Substitutions in a nanobody against a Bradyrhizobium DUF6894 protein

The starting design is a 116-residue nanobody modelled against a DUF6894 domain-containing protein from Bradyrhizobium. All structures and outcomes here are computed predictions, with none tested by experiment.

Target sequence: MPRYFFHISDSSSLDDAGTELPDIAAARAEAVQMSGQIIKQGSMGNLWKDIPWEMKVTDGPLPHGRTLFVLRFTALQSEPPS

Starting design: QVQLVESGGGLVQPRGSLRLSCAASGFTSEILRVSWYRQAPGKEREMVSTIGWATGSTNYSDSVKGRFTISRDNAKNTVYLHMNSLKPEDTAVYYCNAFTFGGNPWGQGTQVTVSS

Modelled complex:
């Protein structure tokens, strides 16, 4: 069963353990689930108070793993009229 | 910050059993997964088992499959490693590690010694 590694753009949050999942569709679903948990909690992943971040998913631990896909999260607020 | 404290290590006979605990404190809502690692003298630290904090999904290294079980008590913010059928080659310092949005903190480790 393939193993997928879910890294958060802050370099201090690299995934060395990984998760066994049946395929890349399952890896995409897991990445969405984890990212949603981070955004929902709001304390560290609050897009209105924190910088933009991304989740990079690889097929091995860095630096040796190849990037399979990236989820990027940002919030943009329109400037109010003057 | 998340802080982790391991406990439950000790001296045990071959084929014996032991339960390790990893108590998490601080910003525990930021935890995404908890893993157990071990490091034997003169060897590199290796992953033993992993559990998803919210999902409960588990993974095991081949060397411990069928013998070790990882679990979580949500009410106590504690992850357990139930070790059965212990062998001398399981002798190591066992560390827990949290994967969080803001970092990957480690515990101090707990010694497990399996000797006849």
């Amino acid at each position: 069963m393939p193993r997928y590694f879910f890294h958060i753009s802050d370099s201090s949050s690299l995934d060395d353990a990984g998760t066994e999942l049946p395929d890349i569709a399952a890896a995409r679903a897991e990445a969405v689930q984890m990212s949603g948990q981070i955004i929902k909690q709001g304390s560290m992943g609050n897009l209105w108070k924190d910088i933009p971040w991304e989740m990079k998913v690889t097929d091995g631990p860095l630096p040796h793993g190849r990037t399979l896909f990236v989820l990027r999260f940002t919030a943009l607020q329109s400037e109010p009229p003057s | 910050q998340v802080q982790l404290v391991e406990s439950g290590g000790g001296l045990v006979q071959p084929r014996g059993s032991l339960r390790l605990s990893c108590a998490a404190s601080g910003f525990t809502s930021e935890i995404l997964r908890v893993s157990w690692y071990r490091q034997a003298p003169g060897k590199e630290r290796e992953m033993v088992s992993t559990i998803g904090w919210a999902t409960g999904s588990t993974n095991y290294s081949d060397s411990v499959k069928g013998r070790f079980t990882i679990s979580r008590d949500n009410a106590k913010n504690t992850v357990y490693l139930h070790m059965n059928s212990l062998k001398p080659e399981d002798t190591a310092v066992y560390y827990c590690n949290a994967f969080t949005f803001g970092g990957n903190p480690w515990g101090q480790g707990t010694q497990v010694t399996v000797s006849s």

Numbering is sequential along each chain and follows no antibody scheme. In CDR1, L32 rests on the target's helical M34, Q37 and I38, and R33 forms a salt bridge with target D15. CDR2 reaches target T19 and E20 through N59. CDR3 hydrogen-bonds to target S13 through its backbone, while its F99 and F101 lie against a largely hydrophobic surface around target I8.

The first mutant changes S to I at position 57 in CDR2, where serine makes no lasting contact. In our computational screen, it is predicted to strengthen binding. I57 meets target L21, and binder S29 settles against target Q41. The new hydrophobic pairing probably helps, and this mutant becomes the baseline, the best design so far, on which the next is built.

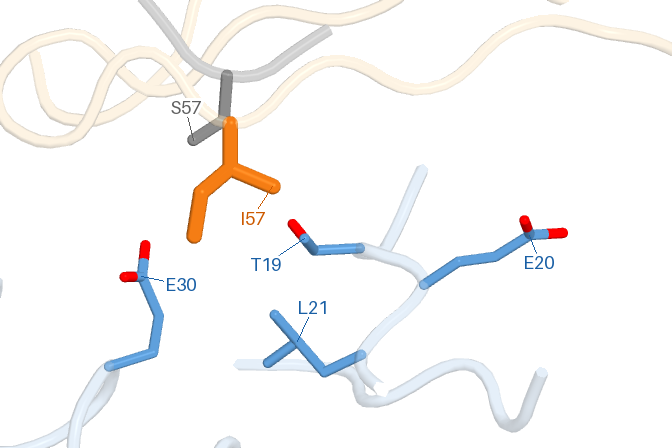
S to I at position 57, with the old side chain gray, the new one orange and target T19, E20, L21 and E30 blue. Each close-up shows one of several predicted models, with close polar atoms joined by dashes; the discussion ignores those that don't recur across predictions.

Next, CDR3 takes F to T at position 101, G to L at 102, G to Q at 103 and N to L at 104. F101 covers target I8, I38, M44, G45 and W53, while the others lie along target S13 and L14. Predicted affinity falls far below the baseline's. The mutant cannot be placed reliably on the target, so no contacts explain the loss.

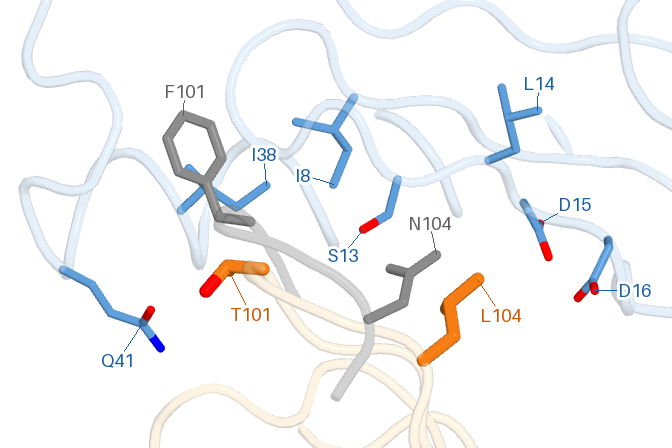
F to T at position 101 and N to L at 104, with target I8, S13, L14 and I38.

G to F at position 102 replaces a glycine that grazes target S13. The modelled consequence for complex formation is little difference. F102 reaches target S43 while binder E30 loses target M44, possibly an even trade, and glycine stays.

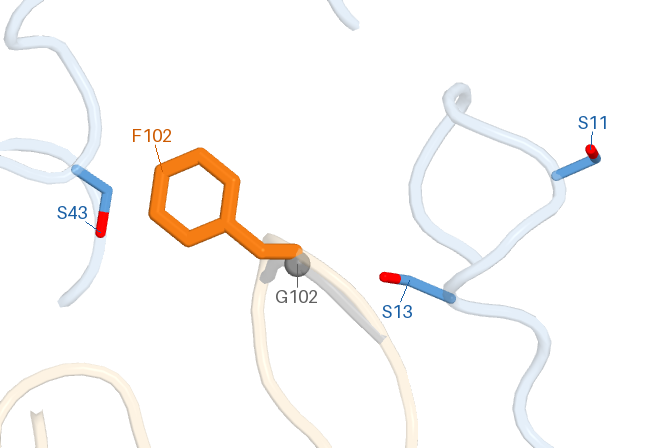
G to F at position 102, with target S11, S13 and S43.

R to K at position 33 alters the residue that pairs with target D15 and hydrogen-bonds to target T19. Binding is predicted to strengthen. Lysine keeps both interactions and bonds to the target G18 backbone, while framework Y37 gains a hydrogen bond to target D16. The shorter cation may fit this loop better, although binder E30 and F99 lose target M44 and M34, respectively. K33 joins the baseline.

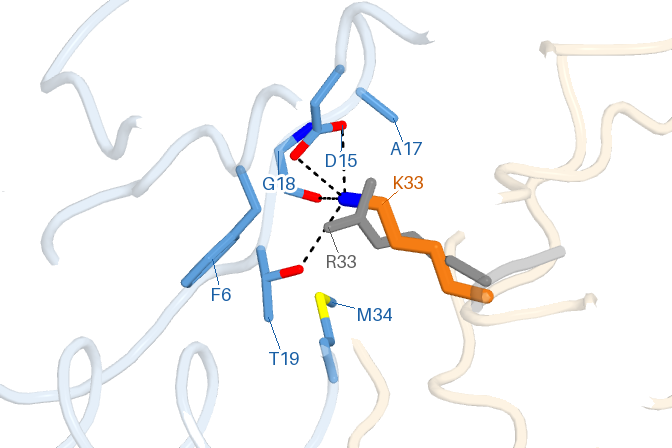
R to K at position 33, with target D15, G18 and T19.

Another mutant combines E to S at position 30, K to R at 33, F to G at 101 and N to V at 104. The old residues engage the target's S43, D15 loop, hydrophobic patch and L14 backbone, respectively. Computed affinity roughly equals the baseline's, and nothing is kept. S30 has no stable partner, R33 retains the salt bridge, the G101 backbone bonds to target S11, and V104 touches target S13. Either the ring at 101 is dispensable or other changes compensate.

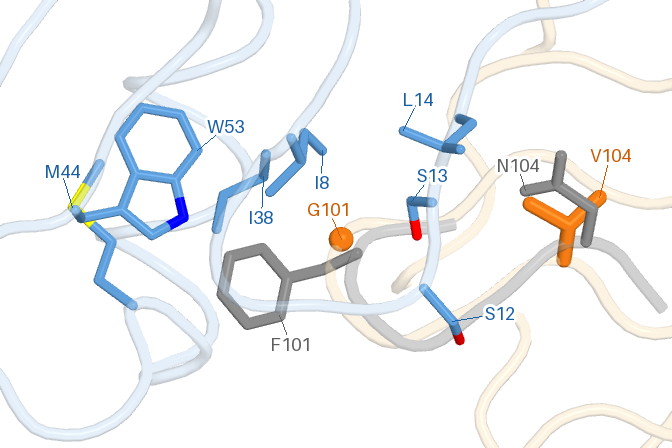
F to G at position 101 and N to V at 104, with target I8, S13, L14 and I38.

N to L at position 59 comes with G to Q at 102. N59 lies against target E20, and G102 brushes target S12 and M44. The pair is predicted to weaken binding and is dropped. L59 contacts target R3 and E20, and Q102 meets target M44. Leucine may suit its charged neighbours poorly, though neither substitution is isolated.

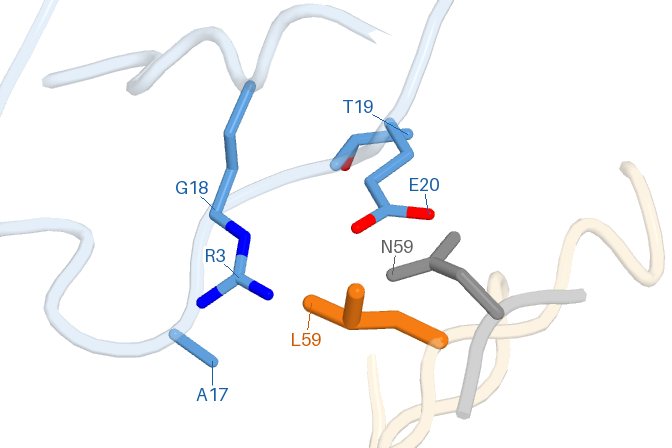
N to L at position 59, with target R3, T19 and E20.

G to F at position 102 returns, now with K33 present and the glycine skimming target S12 and M44. Again the predicted effect on the complex is negligible. F102 lies against target S43 and M44, and binder E30 regains target M44. The added contacts do not explain the flat result, and the baseline stands.

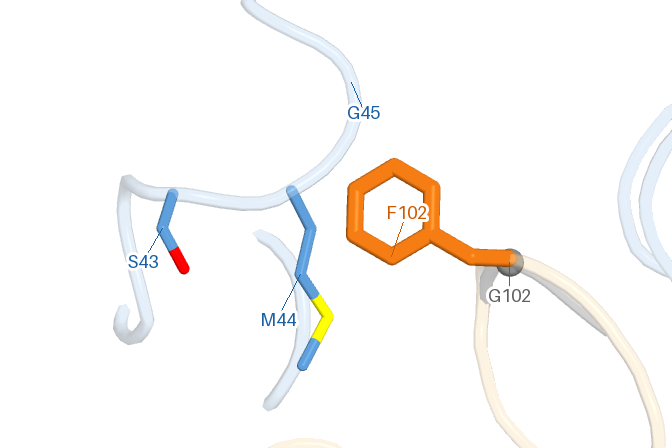
G to F at position 102, with target S43, M44 and G45.

F to A at position 101 removes the ring covering target I8, I38, M44, G45 and W53. Our screen predicts essentially unchanged binding. Alanine still touches target I38, and its backbone bonds to target S11. The ring apparently adds less than its broad footprint suggests, but the substitution is not adopted here.

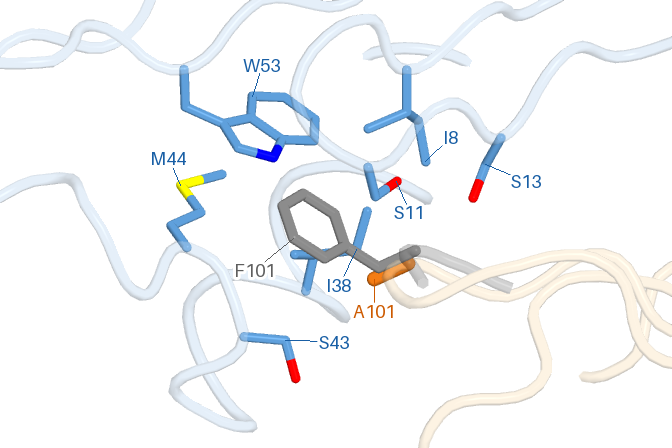
F to A at position 101, with target I8, S11, I38 and M44.

The next mutant carries W to I at position 53, A to V at 54, T to S at 55 and G to F at 102. Binder W53 has no steady partner, A54 and T55 graze the target helix, and G102 skims target S12 and M44. Predicted affinity exceeds the baseline's, and all four are kept. V54 rests on target Q33 and Q37, S55 hydrogen-bonds to target E30, F102 and binder E30 meet target M44, and I53 remains free. Since F102 alone changes little, a closer fit of CDR2 to the helix is a plausible cause.

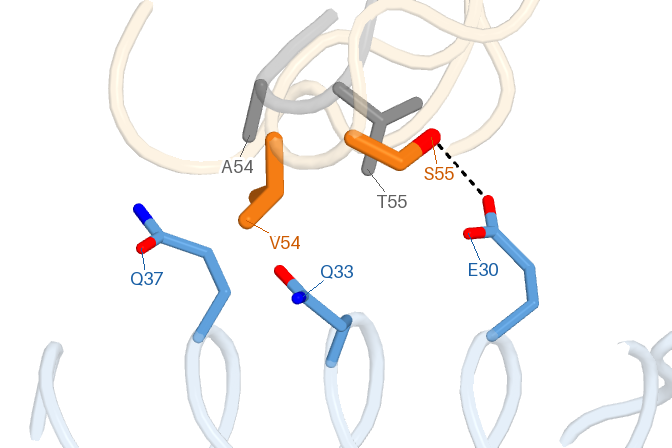
A to V at position 54 and T to S at 55, with target E30, Q33 and Q37.

K to R at position 33 is paired with N to I at 59. K33 holds target D15 and G18, while N59 touches target T19 and bonds to the target E20 backbone. The computed consequence for binding is a large loss. R33 keeps the salt bridge, I59 contacts target R3, T19 and E20 without the hydrogen bond, and binder L32 slips from target Q37 and I38. Both mutants with a hydrophobic residue at 59 fare worse, suggesting that its amide matters, though arginine may share the blame.

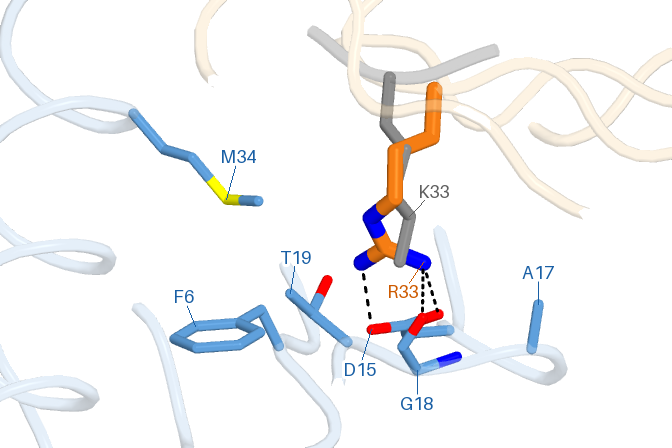
K to R at position 33, with target D15, G18 and T19.

E to I at position 30 and I to M at 53 replace a residue touching target M44 and one with no regular contact. Binding is predicted to stay about level, and neither is kept. I30 meets target Q37, I38 and Q41, while M53 stays unengaged. Losses elsewhere, including the hydrogen bond from binder S29 to target Q41, may cancel the new packing.

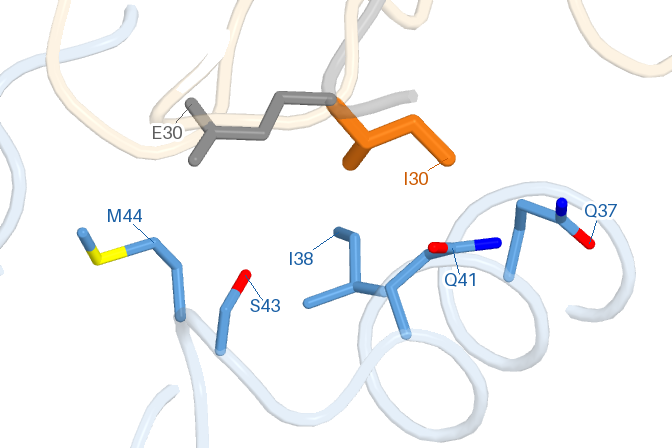
E to I at position 30, with target Q37, I38 and Q41.

Next come K to R at position 33, S to N at 35, S to T at 55 and F to G at 101. K33 pairs with target D15, S35 grazes target A17, S55 bonds to target E30, and F101 covers the hydrophobic patch. Expected affinity about matches the baseline's, so the baseline holds. R33 and T55 preserve those polar links, N35 sits against target A17, and G101 only skims the surface. Retaining the links may cushion the lost packing.

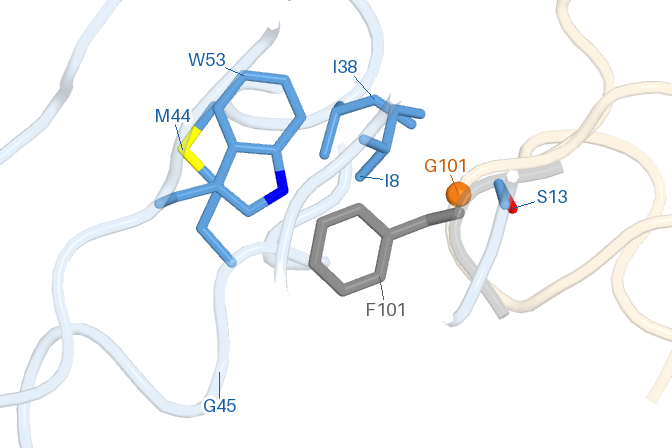
F to G at position 101, with target I8, S13, I38 and M44.

A related mutant has S to D at position 29, K to R at 33, V to T at 54 and F to G at 101. S29 bonds to target Q41 and V54 rests on target Q33 and Q37, with K33 and F101 placed as before. The modelled effect on complex formation is a loss. The D29 backbone and T54 bond to target Q37, but binder S55 loses target E30 and binder Y37 loses target A17. Because the preceding mutant tolerates R33 and G101, suspicion falls on D29 or T54.

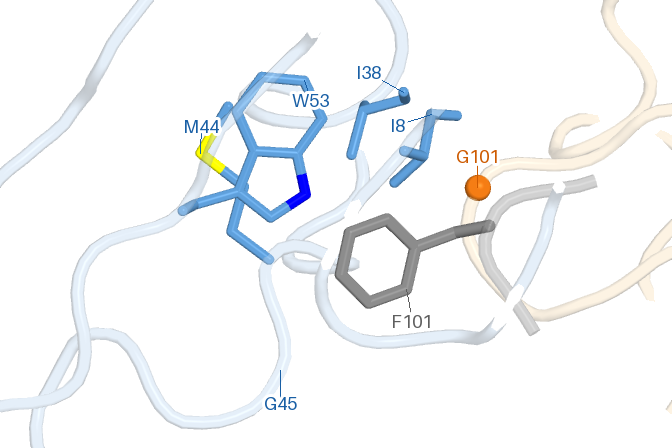
F to G at position 101, with target I8, I38, M44 and W53.

G to S at position 52 accompanies F to A at 101. G52 has no persistent contact, and F101 spans the patch around target I38. Our screen predicts stronger binding, and both enter the baseline. S52 hydrogen-bonds to target E30, binder V54 gains target M34, and A101 touches target I38 while its backbone bonds to target S13. Alanine alone makes little difference on an earlier baseline, so the new hydroxyl is the likelier contributor, though it is not tested separately.

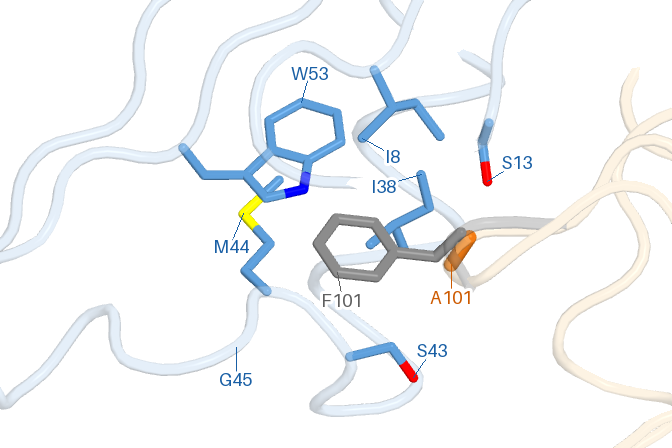
F to A at position 101, with target I8, S13, I38 and M44.

S to Y at position 55 and I to E at 57 change the partners of target E30 and L21, respectively. Predicted affinity trails the baseline's by a wide margin. Y55 lies against target E30 and Q33 but now bonds to the target A29 backbone, and binder L32, V54 and N59 each lose some packing. E57 sets a charge against target L21, near target E20 and E30. Crowding, charge repulsion or both could be responsible.

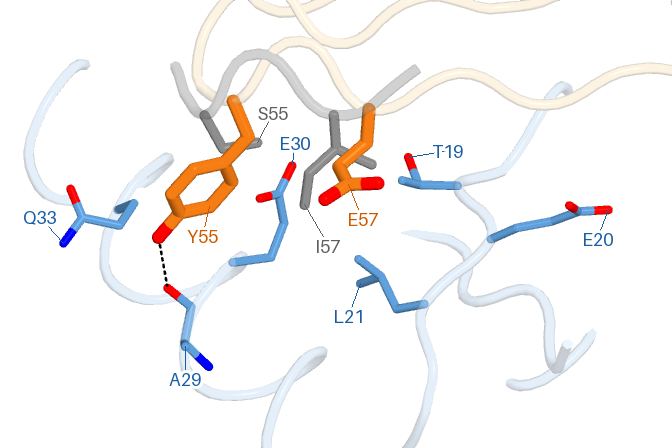
S to Y at position 55 and I to E at 57, with target L21, A29, E30 and Q33.

L to H at position 32 replaces the leucine seated on target M34, Q37 and I38. The predicted consequence is weaker binding. Histidine keeps those neighbours and adds a hydrogen bond to target Q37, while binder S29 retains only a backbone bond to target Q41. This partly hydrophobic site probably prefers an aliphatic side chain to a polar ring, and leucine stays.

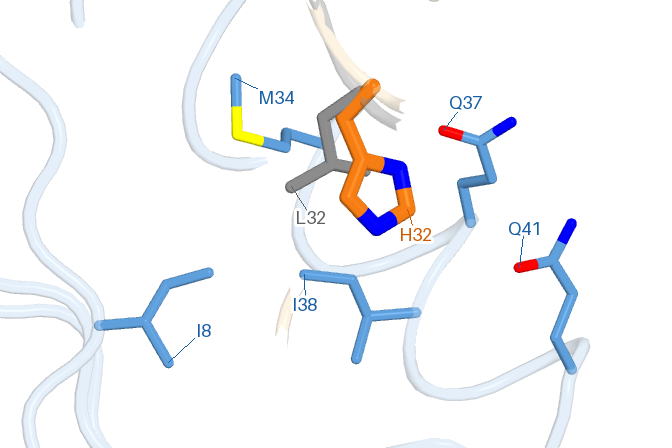
L to H at position 32, with target M34, Q37 and I38.

The best design is the baseline that takes in S52 and A101, on top of K33, I53, V54, S55, I57 and F102. It is predicted to bind far better than the start, with a confidently modelled interface.

Final design: QVQLVESGGGLVQPRGSLRLSCAASGFTSEILKVSWYRQAPGKEREMVSTISIVSGITNYSDSVKGRFTISRDNAKNTVYLHMNSLKPEDTAVYYCNAFTAFGNPWGQGTQVTVSS

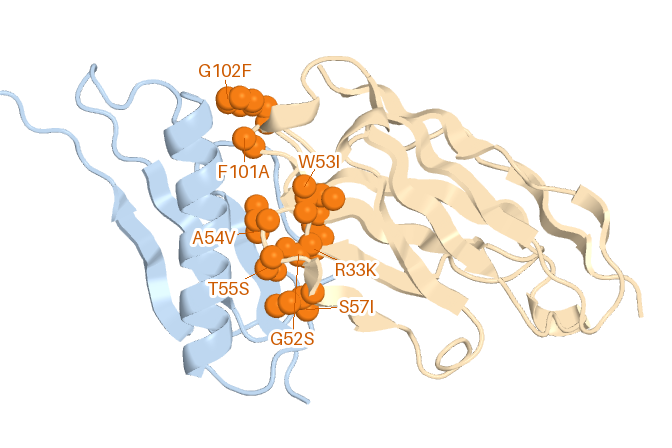
The final complex, with the target pale blue, the binder pale orange and side chains that differ from the start as orange spheres.

For this target, the predictions favor a cation at binder position 33, preferably lysine, facing target D15. They favor aliphatic side chains at 32 and 57, and probably 54, against the target helix and L21. Small hydroxyl residues at 52 and 55 appear to suit target E30, as asparagine at 59 suits the target E20 backbone. CDR3 holds target S13 through its backbone and packs through F99, with no apparent need for a large side chain at 101. The predictions disfavor histidine at 32 and, on the evidence of combined substitutions, hydrophobic residues at 59, a bulky 55 with an acidic 57, and rewriting 101 to 104 at once.